Nanobody mutations against a bacterial cupin type-2 domain-containing protein

Target: MIEFTCDDTFFERRKSTLESLFQKINLLDLVTDITEYKNFVVSEVNDHVLRIAVIDGEFHWHEHDTDELFMVLEGELIIDLENDKSFKLLPGEIFNVPAHTQHRTRSNGRTVNLCFEKKDNDINGIS

Starting nanobody, numbered sequentially along the chain: QVQLQESGGGLVQAGGSLRLTCALSERISNIVVLGWFRQPPGKEREFVASLNTILDSTHYTDSVKGRFTISRDNAENTLYLQMNSLKTEDTAVYYCAAARYLLSLSEERYDYWGQGTQVTVSS

Co-folded model of the target and the binder:
């Protein structure tokens, strides 16, 4: 006989899950003390992720099989494209790099940017 | 490529202590949460402890609070789990894991896993 009981573990797990979903995160405060390159996922939305990066310098050239949306929160981000084209993003600006577009990011000084993109399936974002 | 390797498992009497070590093959700029999981005999793998390197916070499953301590050594790129006052129910294969996700309490959020080390607590 299966006895259904309301135990503390069930309610604690449910409560903890809901509280995790209802978290306000200040992105600039989150990375205030980061002085080295960091690039990590701060949130998910369906099959997409929002990543934050602290960068000073340049990243290698690469491309992805899906779009990558950049947004700057602090500093300035330079997006280099093929044929010597470049775009500078200031805080509050966005730029969508379409799938299959060779690009790299760089900055001259500490820059904080966001990236919104599909989750990796079986491919690293570098290959 | 990140590789994780646990060590320090073994046989210990109840009430005793063990310190598990997890060596990461390299520092990874996108790893922000480090954790320990365990799989008791005949059960599913379960969360034990996590260390969030961005929020400077730790979390522990209730059954190990006050007995286990998660910590790390950035210079050695090493994660530790100090296990004190061990109980027979702590017998399990222990896994270290690493995550790219800021909020990583559940198993599916961890991207990299070690192979596990056996801990056996005898009465």
């Amino acid at each position: 006989m299966i006895e259904f009981t309301c135990d503390d573990t069930f309610f604690e797990r449910r409560k903890s899950t809901l509280e995790s979903l209802f978290q306000k995160i200040n992105l600039l405060d989150l990375v205030t003390d980061i002085t080295e390159y960091k690039n990590f996922v701060v949130s998910e939305v369906n099959d997409h992720v929002l990543r934050i990066a602290v960068i000073d310098g340049e990243f290698h050239w690469h491309e992805h099989d899906t779009d990558e949306l950049f947004m700057v929160l602090e500093g300035e981000l330079i997006i280099d494209l093929e044929n010597d084209k470049s775009f500078k993003l200031l805080p509050g600006e966005i730029f969508n790099v379409p799938a299959h577009t060779q690009h790299r990011t760089r900055s001259n000084g500490r820059t904080v940017n966001l990236c919104f993109e599909k989750k990796d399936n079986d491919i690293n974002g570098i290959s | 490529q990140v590789q994780l390797q646990e060590s320090g498992g073994g046989l210990v009497q109840a009430g005793g202590s063990l310190r598990l070590t997890c060596a990461l093959s390299e520092r990874i700029s996108n790893i922000v949460v480090l954790g320990w999981f365990r799989q008791p005999p005949g059960k599913e793998r379960e969360f034990v402890a996590s260390l969030n390197t961005i929020l400077d916070s730790t979390h522990y499953t209730d059954s190990v609070k006050g007995r286990f301590t998660i910590s790390r050594d950035n210079a050695e790129n090493t994660l530790y789990l100090q296990m004190n006052s061990l109980k027979t129910e702590d017998t399990a294969v222990y896994y270290c894991a690493a995550a790219r996700y800021l909020l990583s309490l559940s198993e599916e959020r961890y991207d990299y896993w070690g192979q596990g080390t056996q801990v056996t607590v005898s009465s």

All structures and binding outcomes here are computed rather than measured.

1. For p.Ser29Lys with p.Tyr101Ala, predicted binding is far lower, and the variant cannot be placed reliably. In the starting design, the binder's Ser29 (CDR1) rests against target Tyr37 and makes a backbone hydrogen bond with Asn39, while its Tyr101 (CDR3) covers target Val41, Glu44 and Val49. Losing that ring is a plausible cause, though lysine may contribute.

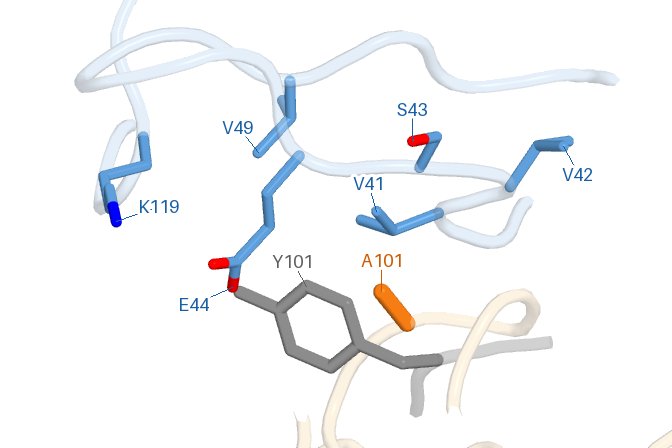
Binder p.Tyr101Ala near target Val41, Glu44 and Val49, with the old side chain gray, the new one orange and target residues blue. In every panel, a dashed line is a polar contact in that particular model; the description keeps to bonds found in a majority of the models.

2. Honestly, the p.Ile28Tyr, p.Leu102Tyr, p.Leu103Glu mutant looks like a big step backward in the prediction, with no dependable pose. The binder's Ile28 and Leu103 only graze target Lys38 and Gln23, respectively. Its Leu102, however, nestles against target Leu30, Phe40 and Val42 and hydrogen-bonds to Val41 backbone to backbone. Tyrosine may be too bulky for that hydrophobic patch.

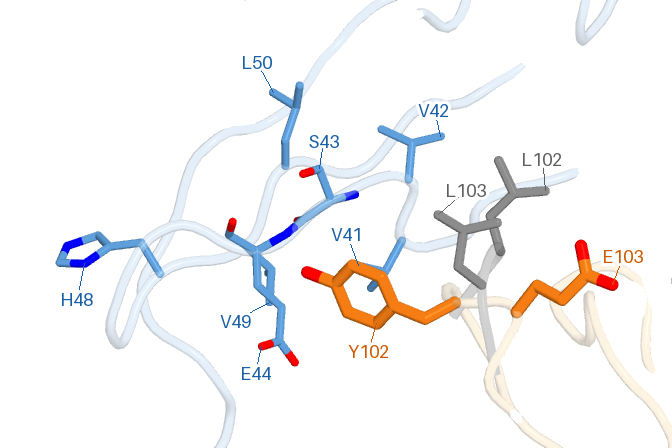
p.Leu102Tyr and p.Leu103Glu laid onto the earlier pose, near target Val41, Val42 and Glu44.

3. The p.Ser29Gly, p.Arg109Lys variant's affinity is estimated to be far below that of the current lead, still the starting design. The binder's Arg109 (CDR3) forms a salt bridge with target Glu44, close to the like-charged Lys119. Lysine keeps the charge and glycine could keep Ser29's backbone bond, so the old contacts don't explain why no convincing complex emerges.

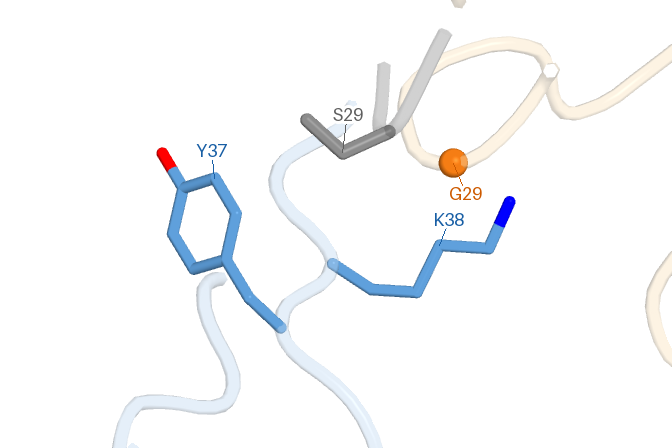
p.Ser29Gly laid onto the earlier pose, beside target Tyr37 and Lys38.

4. In this binder, p.Ser29Arg plus p.Arg100Tyr leaves predicted binding about the same. Tyr100 (CDR3) keeps arginine's backbone hydrogen bond with target Val41 and adds packing against Val41 and Asn124. Arg29 loses serine's contacts, but the pose shifts and the binder's Asn30 meets target Asn39, hydrogen-bonding to its backbone. Gains and losses may cancel, and neither mutation is kept.

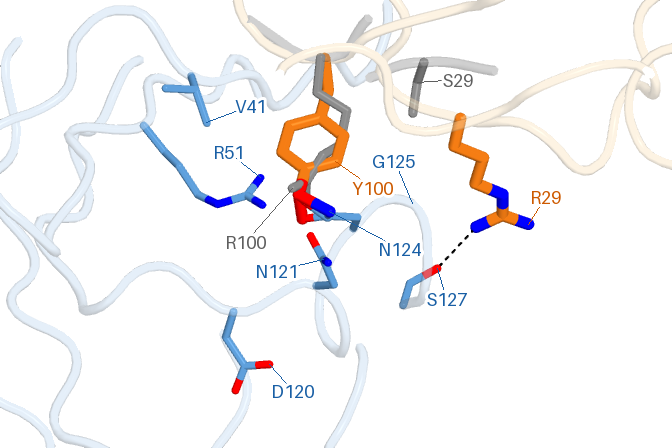
p.Arg100Tyr and p.Ser29Arg, with target residues including Val41, Arg51 and Asn124.

5. Under p.Arg27Lys and p.Tyr101Glu, modelled binding is much worse and the pose is uncertain. The binder's Arg27 (CDR1) pairs with target Glu36, as lysine could in principle. Glutamate at 101 seems the likelier problem, since it removes the ring and would put a negative charge beside target Glu44.

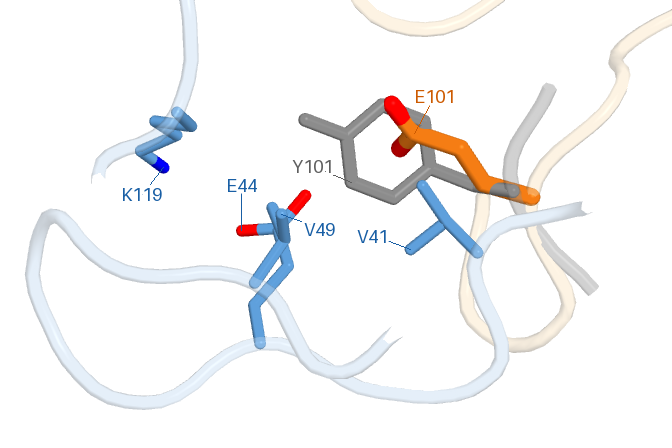
p.Tyr101Glu among target Val41, Glu44, Val49 and Lys119.

6. For p.Ile31Val, p.Arg100Glu and p.Arg109Tyr together, computed binding is far lower, without a trustworthy pose. The binder's Ile31 (CDR1) and Arg100 use backbone hydrogen bonds, to target Lys38 and Val41 respectively, which new side chains need not break. Tyrosine at 109 cannot make the salt bridge to target Glu44, which may account for some of the drop.

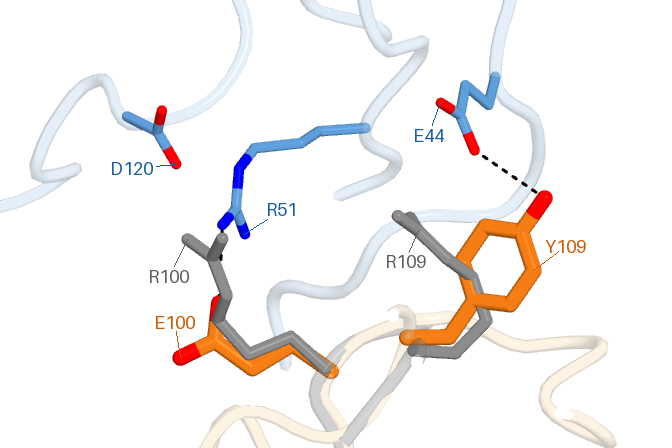
p.Arg109Tyr and p.Arg100Glu with target Glu44, Arg51 and Asp120.

7. Honestly, the p.Ile28Val, p.Leu102Val mutant looks much weaker in the model, which cannot settle on a placement. Both mutations trim a hydrophobic side chain, but binder position 28 has little contact to lose. Valine at 102 may be too short to span target Leu30, Phe40 and Val42.

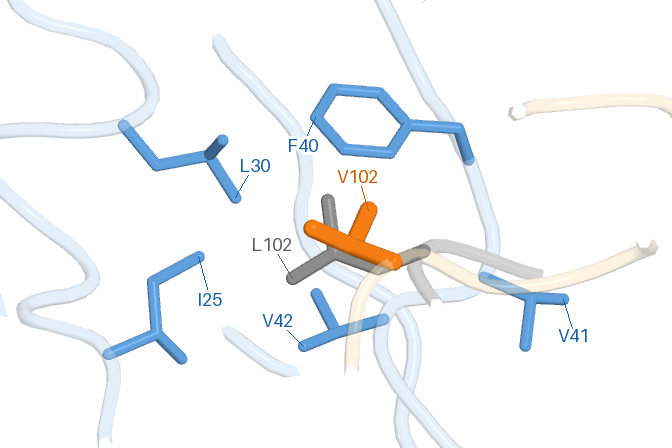
p.Leu102Val facing target Ile25, Leu30, Phe40, Val41 and Val42.

8. The p.Ser29Lys, p.Leu102Val variant's affinity is estimated to be far below the current lead's, again with no clear binding mode. It crowds a long, charged side chain into serine's spot by target Tyr37 and shortens the leucine over target Phe40. Both mutations have appeared in earlier losses, but never alone, so the blame cannot be divided.

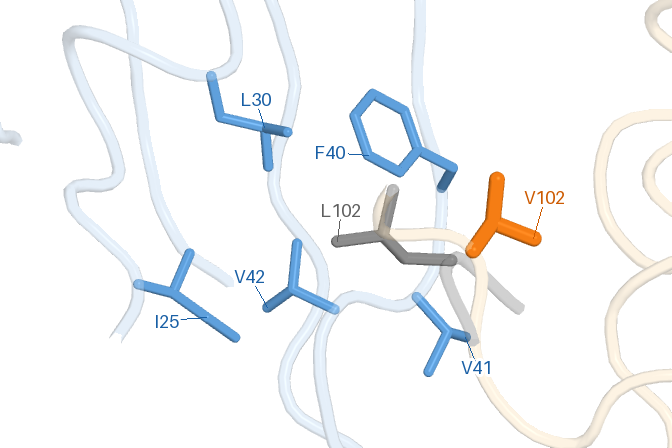
p.Leu102Val with target residues including Leu30, Phe40 and Val42.

9. In this binder, p.Arg27Tyr with p.Tyr101Leu sharply reduces predicted binding and leaves the placement unresolved. The first mutation removes the charge that pairs with target Glu36. The second stays hydrophobic, but leucine lacks tyrosine's flat ring and hydroxyl, and may fit poorly across target Val41, Glu44 and Val49.

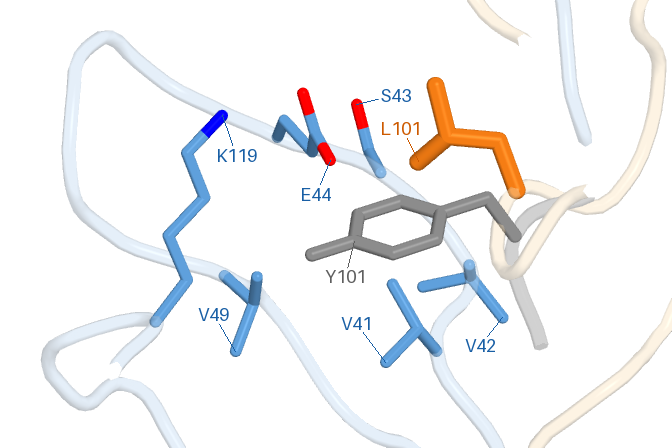
p.Tyr101Leu near target Val41, Glu44 and Val49.

10. Under p.Ile28Asp and p.Arg109Lys, predicted binding is better, and this becomes the current lead. Lys109 keeps the salt bridge to target Glu44 without arginine's close approach to target Lys119, perhaps easing repulsion. Asp28 has no lasting contact, while a shifted pose brings binder Asn30 against target Asn39. The same lysine was in trial 3's loss, so context seems to matter.

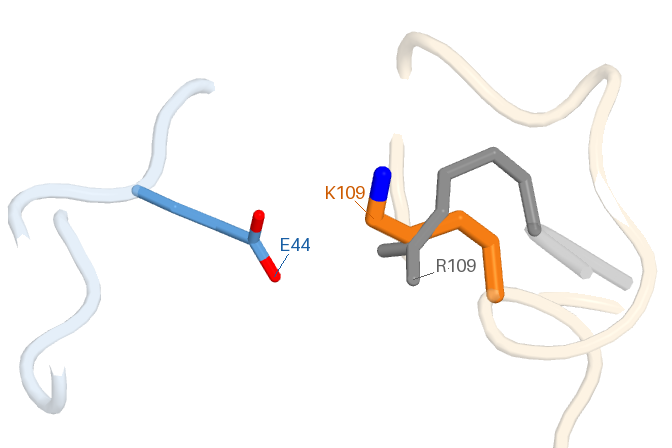
p.Arg109Lys beside target Glu44.

11. For p.Leu55Arg, p.Arg100Glu and p.Asp111Asn, computed binding is lower than the current lead's. Arg55 (CDR2) leans on target Leu30, which leucine only brushed, and Glu100 keeps the backbone bond to target Val41 while gaining a salt bridge with Arg51. Binder position 111 stays out of contact. The pose shifts, however, bringing binder Lys109 near target Lys119. That repulsion, or a charge against hydrophobic Leu30, may outweigh the new bridge.

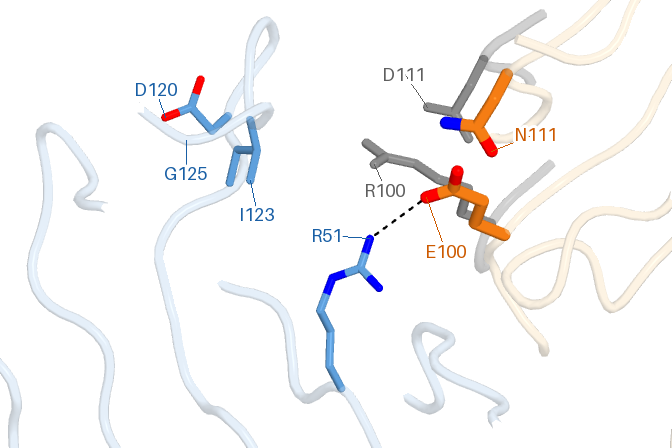
p.Arg100Glu and p.Asp111Asn, with target residues including Arg51 and Asp120.

12. Honestly, the p.Asn30Ile, p.Ser104Arg, p.Leu105Phe mutant looks like a major setback in the prediction. Ile30 retains the contact with target Asn39 and adds Ile123. In CDR3, Arg104 and Phe105 skim target Ser20 and Ser16, respectively, where their predecessors had no stable contact. The pose moves and binder Lys109 again approaches target Lys119, but the contacts hardly explain so large a loss.

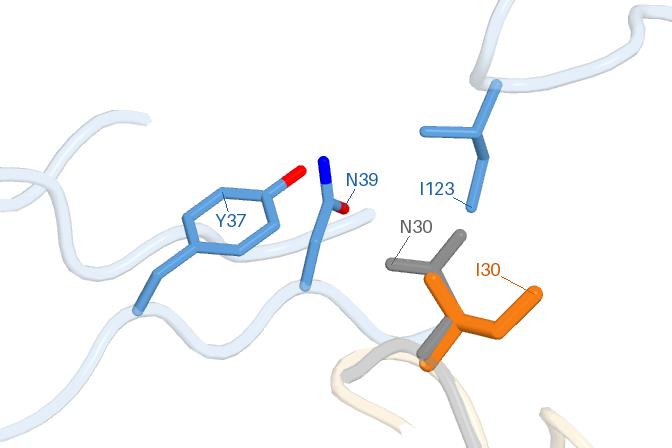
p.Asn30Ile with target Tyr37, Asn39 and Ile123.

13. The p.Ser29Gly, p.Ala99Ser variant's affinity is estimated to be higher than the current lead's, so both mutations carry forward. Gly29 trades serine's packing on target Tyr37 for a backbone hydrogen bond with Asn39. Binder Asn30 leaves Asn39 to hydrogen-bond with Tyr37, and binder Ile31 loses its bond to target Lys38. Position 99 stays off the target. Glycine's flexibility may help CDR1 settle, though it accompanied a loss in trial 3's different background.

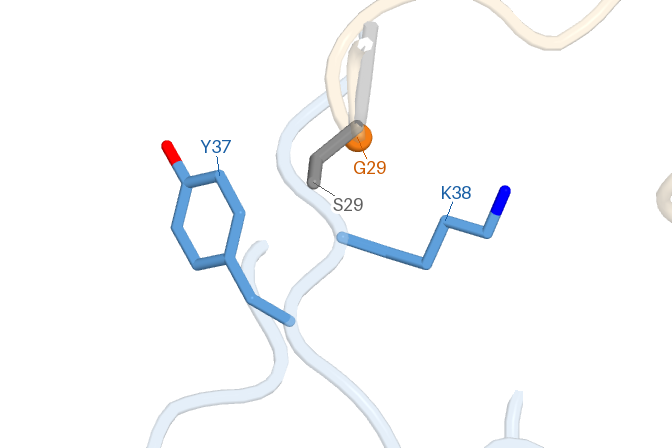
p.Ser29Gly next to target Tyr37 and Lys38.

14. In this binder, p.Asp28Thr, p.Arg100Glu and p.Ser104Ala together boost predicted binding, giving a new current lead. Binder positions 28 and 104 have no persistent contact before or after. Glu100 keeps the backbone bond to target Val41 and bridges to Arg51, while binder Ile54 (CDR2) gains packing against target Lys38. Charge pairing is an appealing explanation, but this glutamate also appears in the losses of trials 6 and 11, so it guarantees nothing.

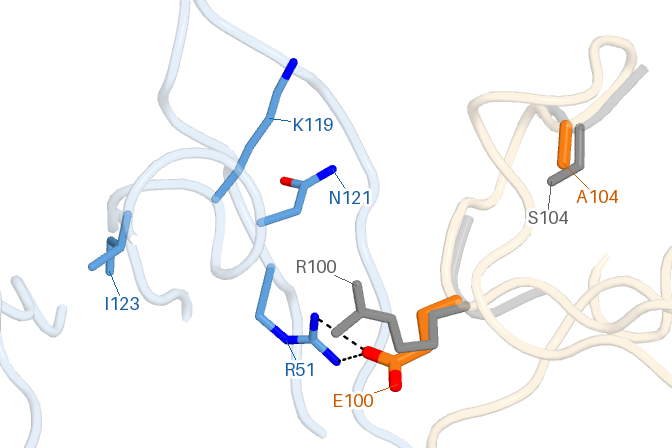
p.Arg100Glu and p.Ser104Ala, with target residues including Arg51 and Lys119.

15. Under p.Tyr101Trp and p.Leu102Val, modelled binding is worse and the pose shifts. Tryptophan still covers target Val41 and Glu44, but loses Val49 and the hydrogen bond tyrosine makes to Glu44 in the current lead. Valine keeps the backbone bond and touches target Phe40 and Val42, but no longer reaches Leu30. Either loss could matter.

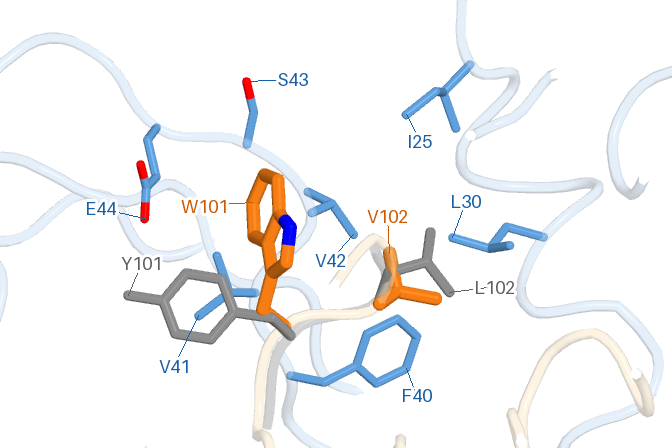
p.Tyr101Trp and p.Leu102Val near target Leu30, Phe40, Val41, Val42 and Glu44.

16. For p.Asn30Thr, p.Ile54Asn and p.Glu100Thr, predicted binding is far lower. Thr30 gives up the hydrogen bond to target Tyr37 and touches Ile123. Asn54 contacts target Ile34 and hydrogen-bonds to Lys38, but abandons isoleucine's packing on Leu30 and Phe40. Thr100 keeps the backbone bond but loses the bridge to target Arg51. Binder Leu102 also slips off Phe40, and Lys109 nears target Lys119. Weaker hydrophobic packing and poorer charge pairing probably add up.

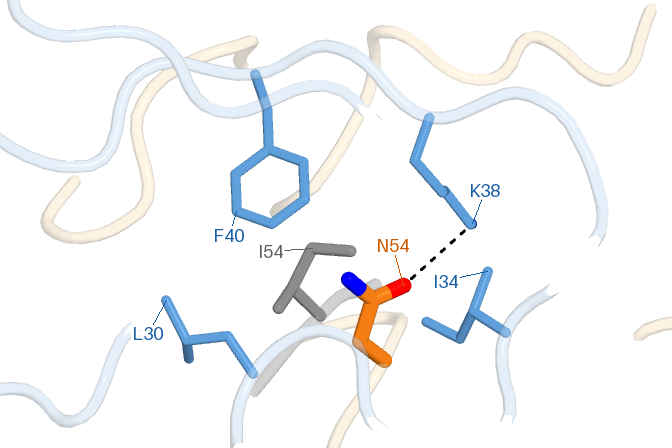
p.Ile54Asn among target Leu30, Ile34, Lys38 and Phe40.

17. Honestly, the p.Val32Met, p.Leu102Val mutant looks like a big step backward computationally, yielding no credible pose. The binder's Val32 (CDR1) and Leu102 both press on target Phe40, so lengthening one while shortening the other may spoil the fit around that ring.

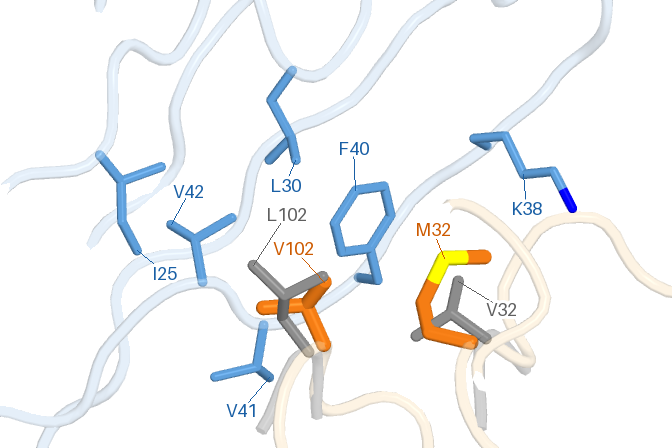
p.Leu102Val and p.Val32Met laid onto the earlier pose, near target Leu30, Phe40 and Val42.

The best design overall comes from trial 14. Relative to the start, it carries p.Ile28Thr, p.Ser29Gly, p.Ala99Ser, p.Arg100Glu, p.Ser104Ala and p.Arg109Lys, and it is predicted to bind far better, with a confidently modelled interface.

Final sequence: QVQLQESGGGLVQAGGSLRLTCALSERTGNIVVLGWFRQPPGKEREFVASLNTILDSTHYTDSVKGRFTISRDNAENTLYLQMNSLKTEDTAVYYCAASEYLLALSEEKYDYWGQGTQVTVSS

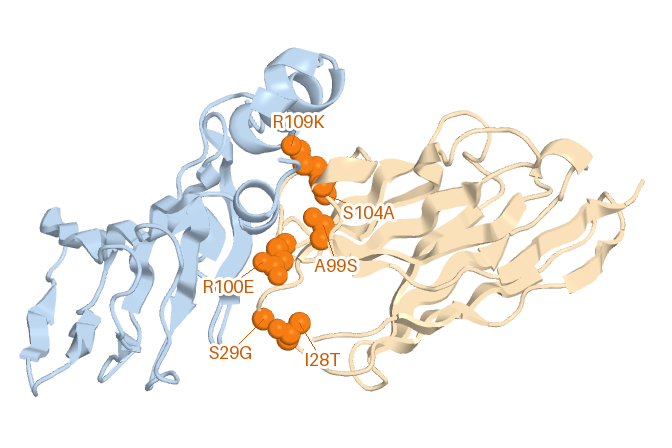
The final complex, with the target pale blue, the binder pale orange and side chains that differ from the start as orange spheres.

So what does this target want? The predictions favor hydrophobic cover around its Phe40, supplied by binder Val32, Ile54 and Leu102, with the last two also reaching target Leu30. They favor tyrosine at binder position 101, lying across target Val41 and Val49 and hydrogen-bonding to Glu44. Binder positions 100 and 102 hold target Val41 through backbone bonds, while a flexible Gly29 and polar Asn30 engage target Asn39 and Tyr37, respectively. The preferred charges are glutamate at 100 for target Arg51 and lysine at 109 for target Glu44.

The predictions argue against replacing Tyr101, shrinking or enlarging Leu102, making position 54 polar, or pushing a positive charge toward target Lys119. Every trial combines mutations, so these preferences are inferences, and each may depend on the surrounding sequence.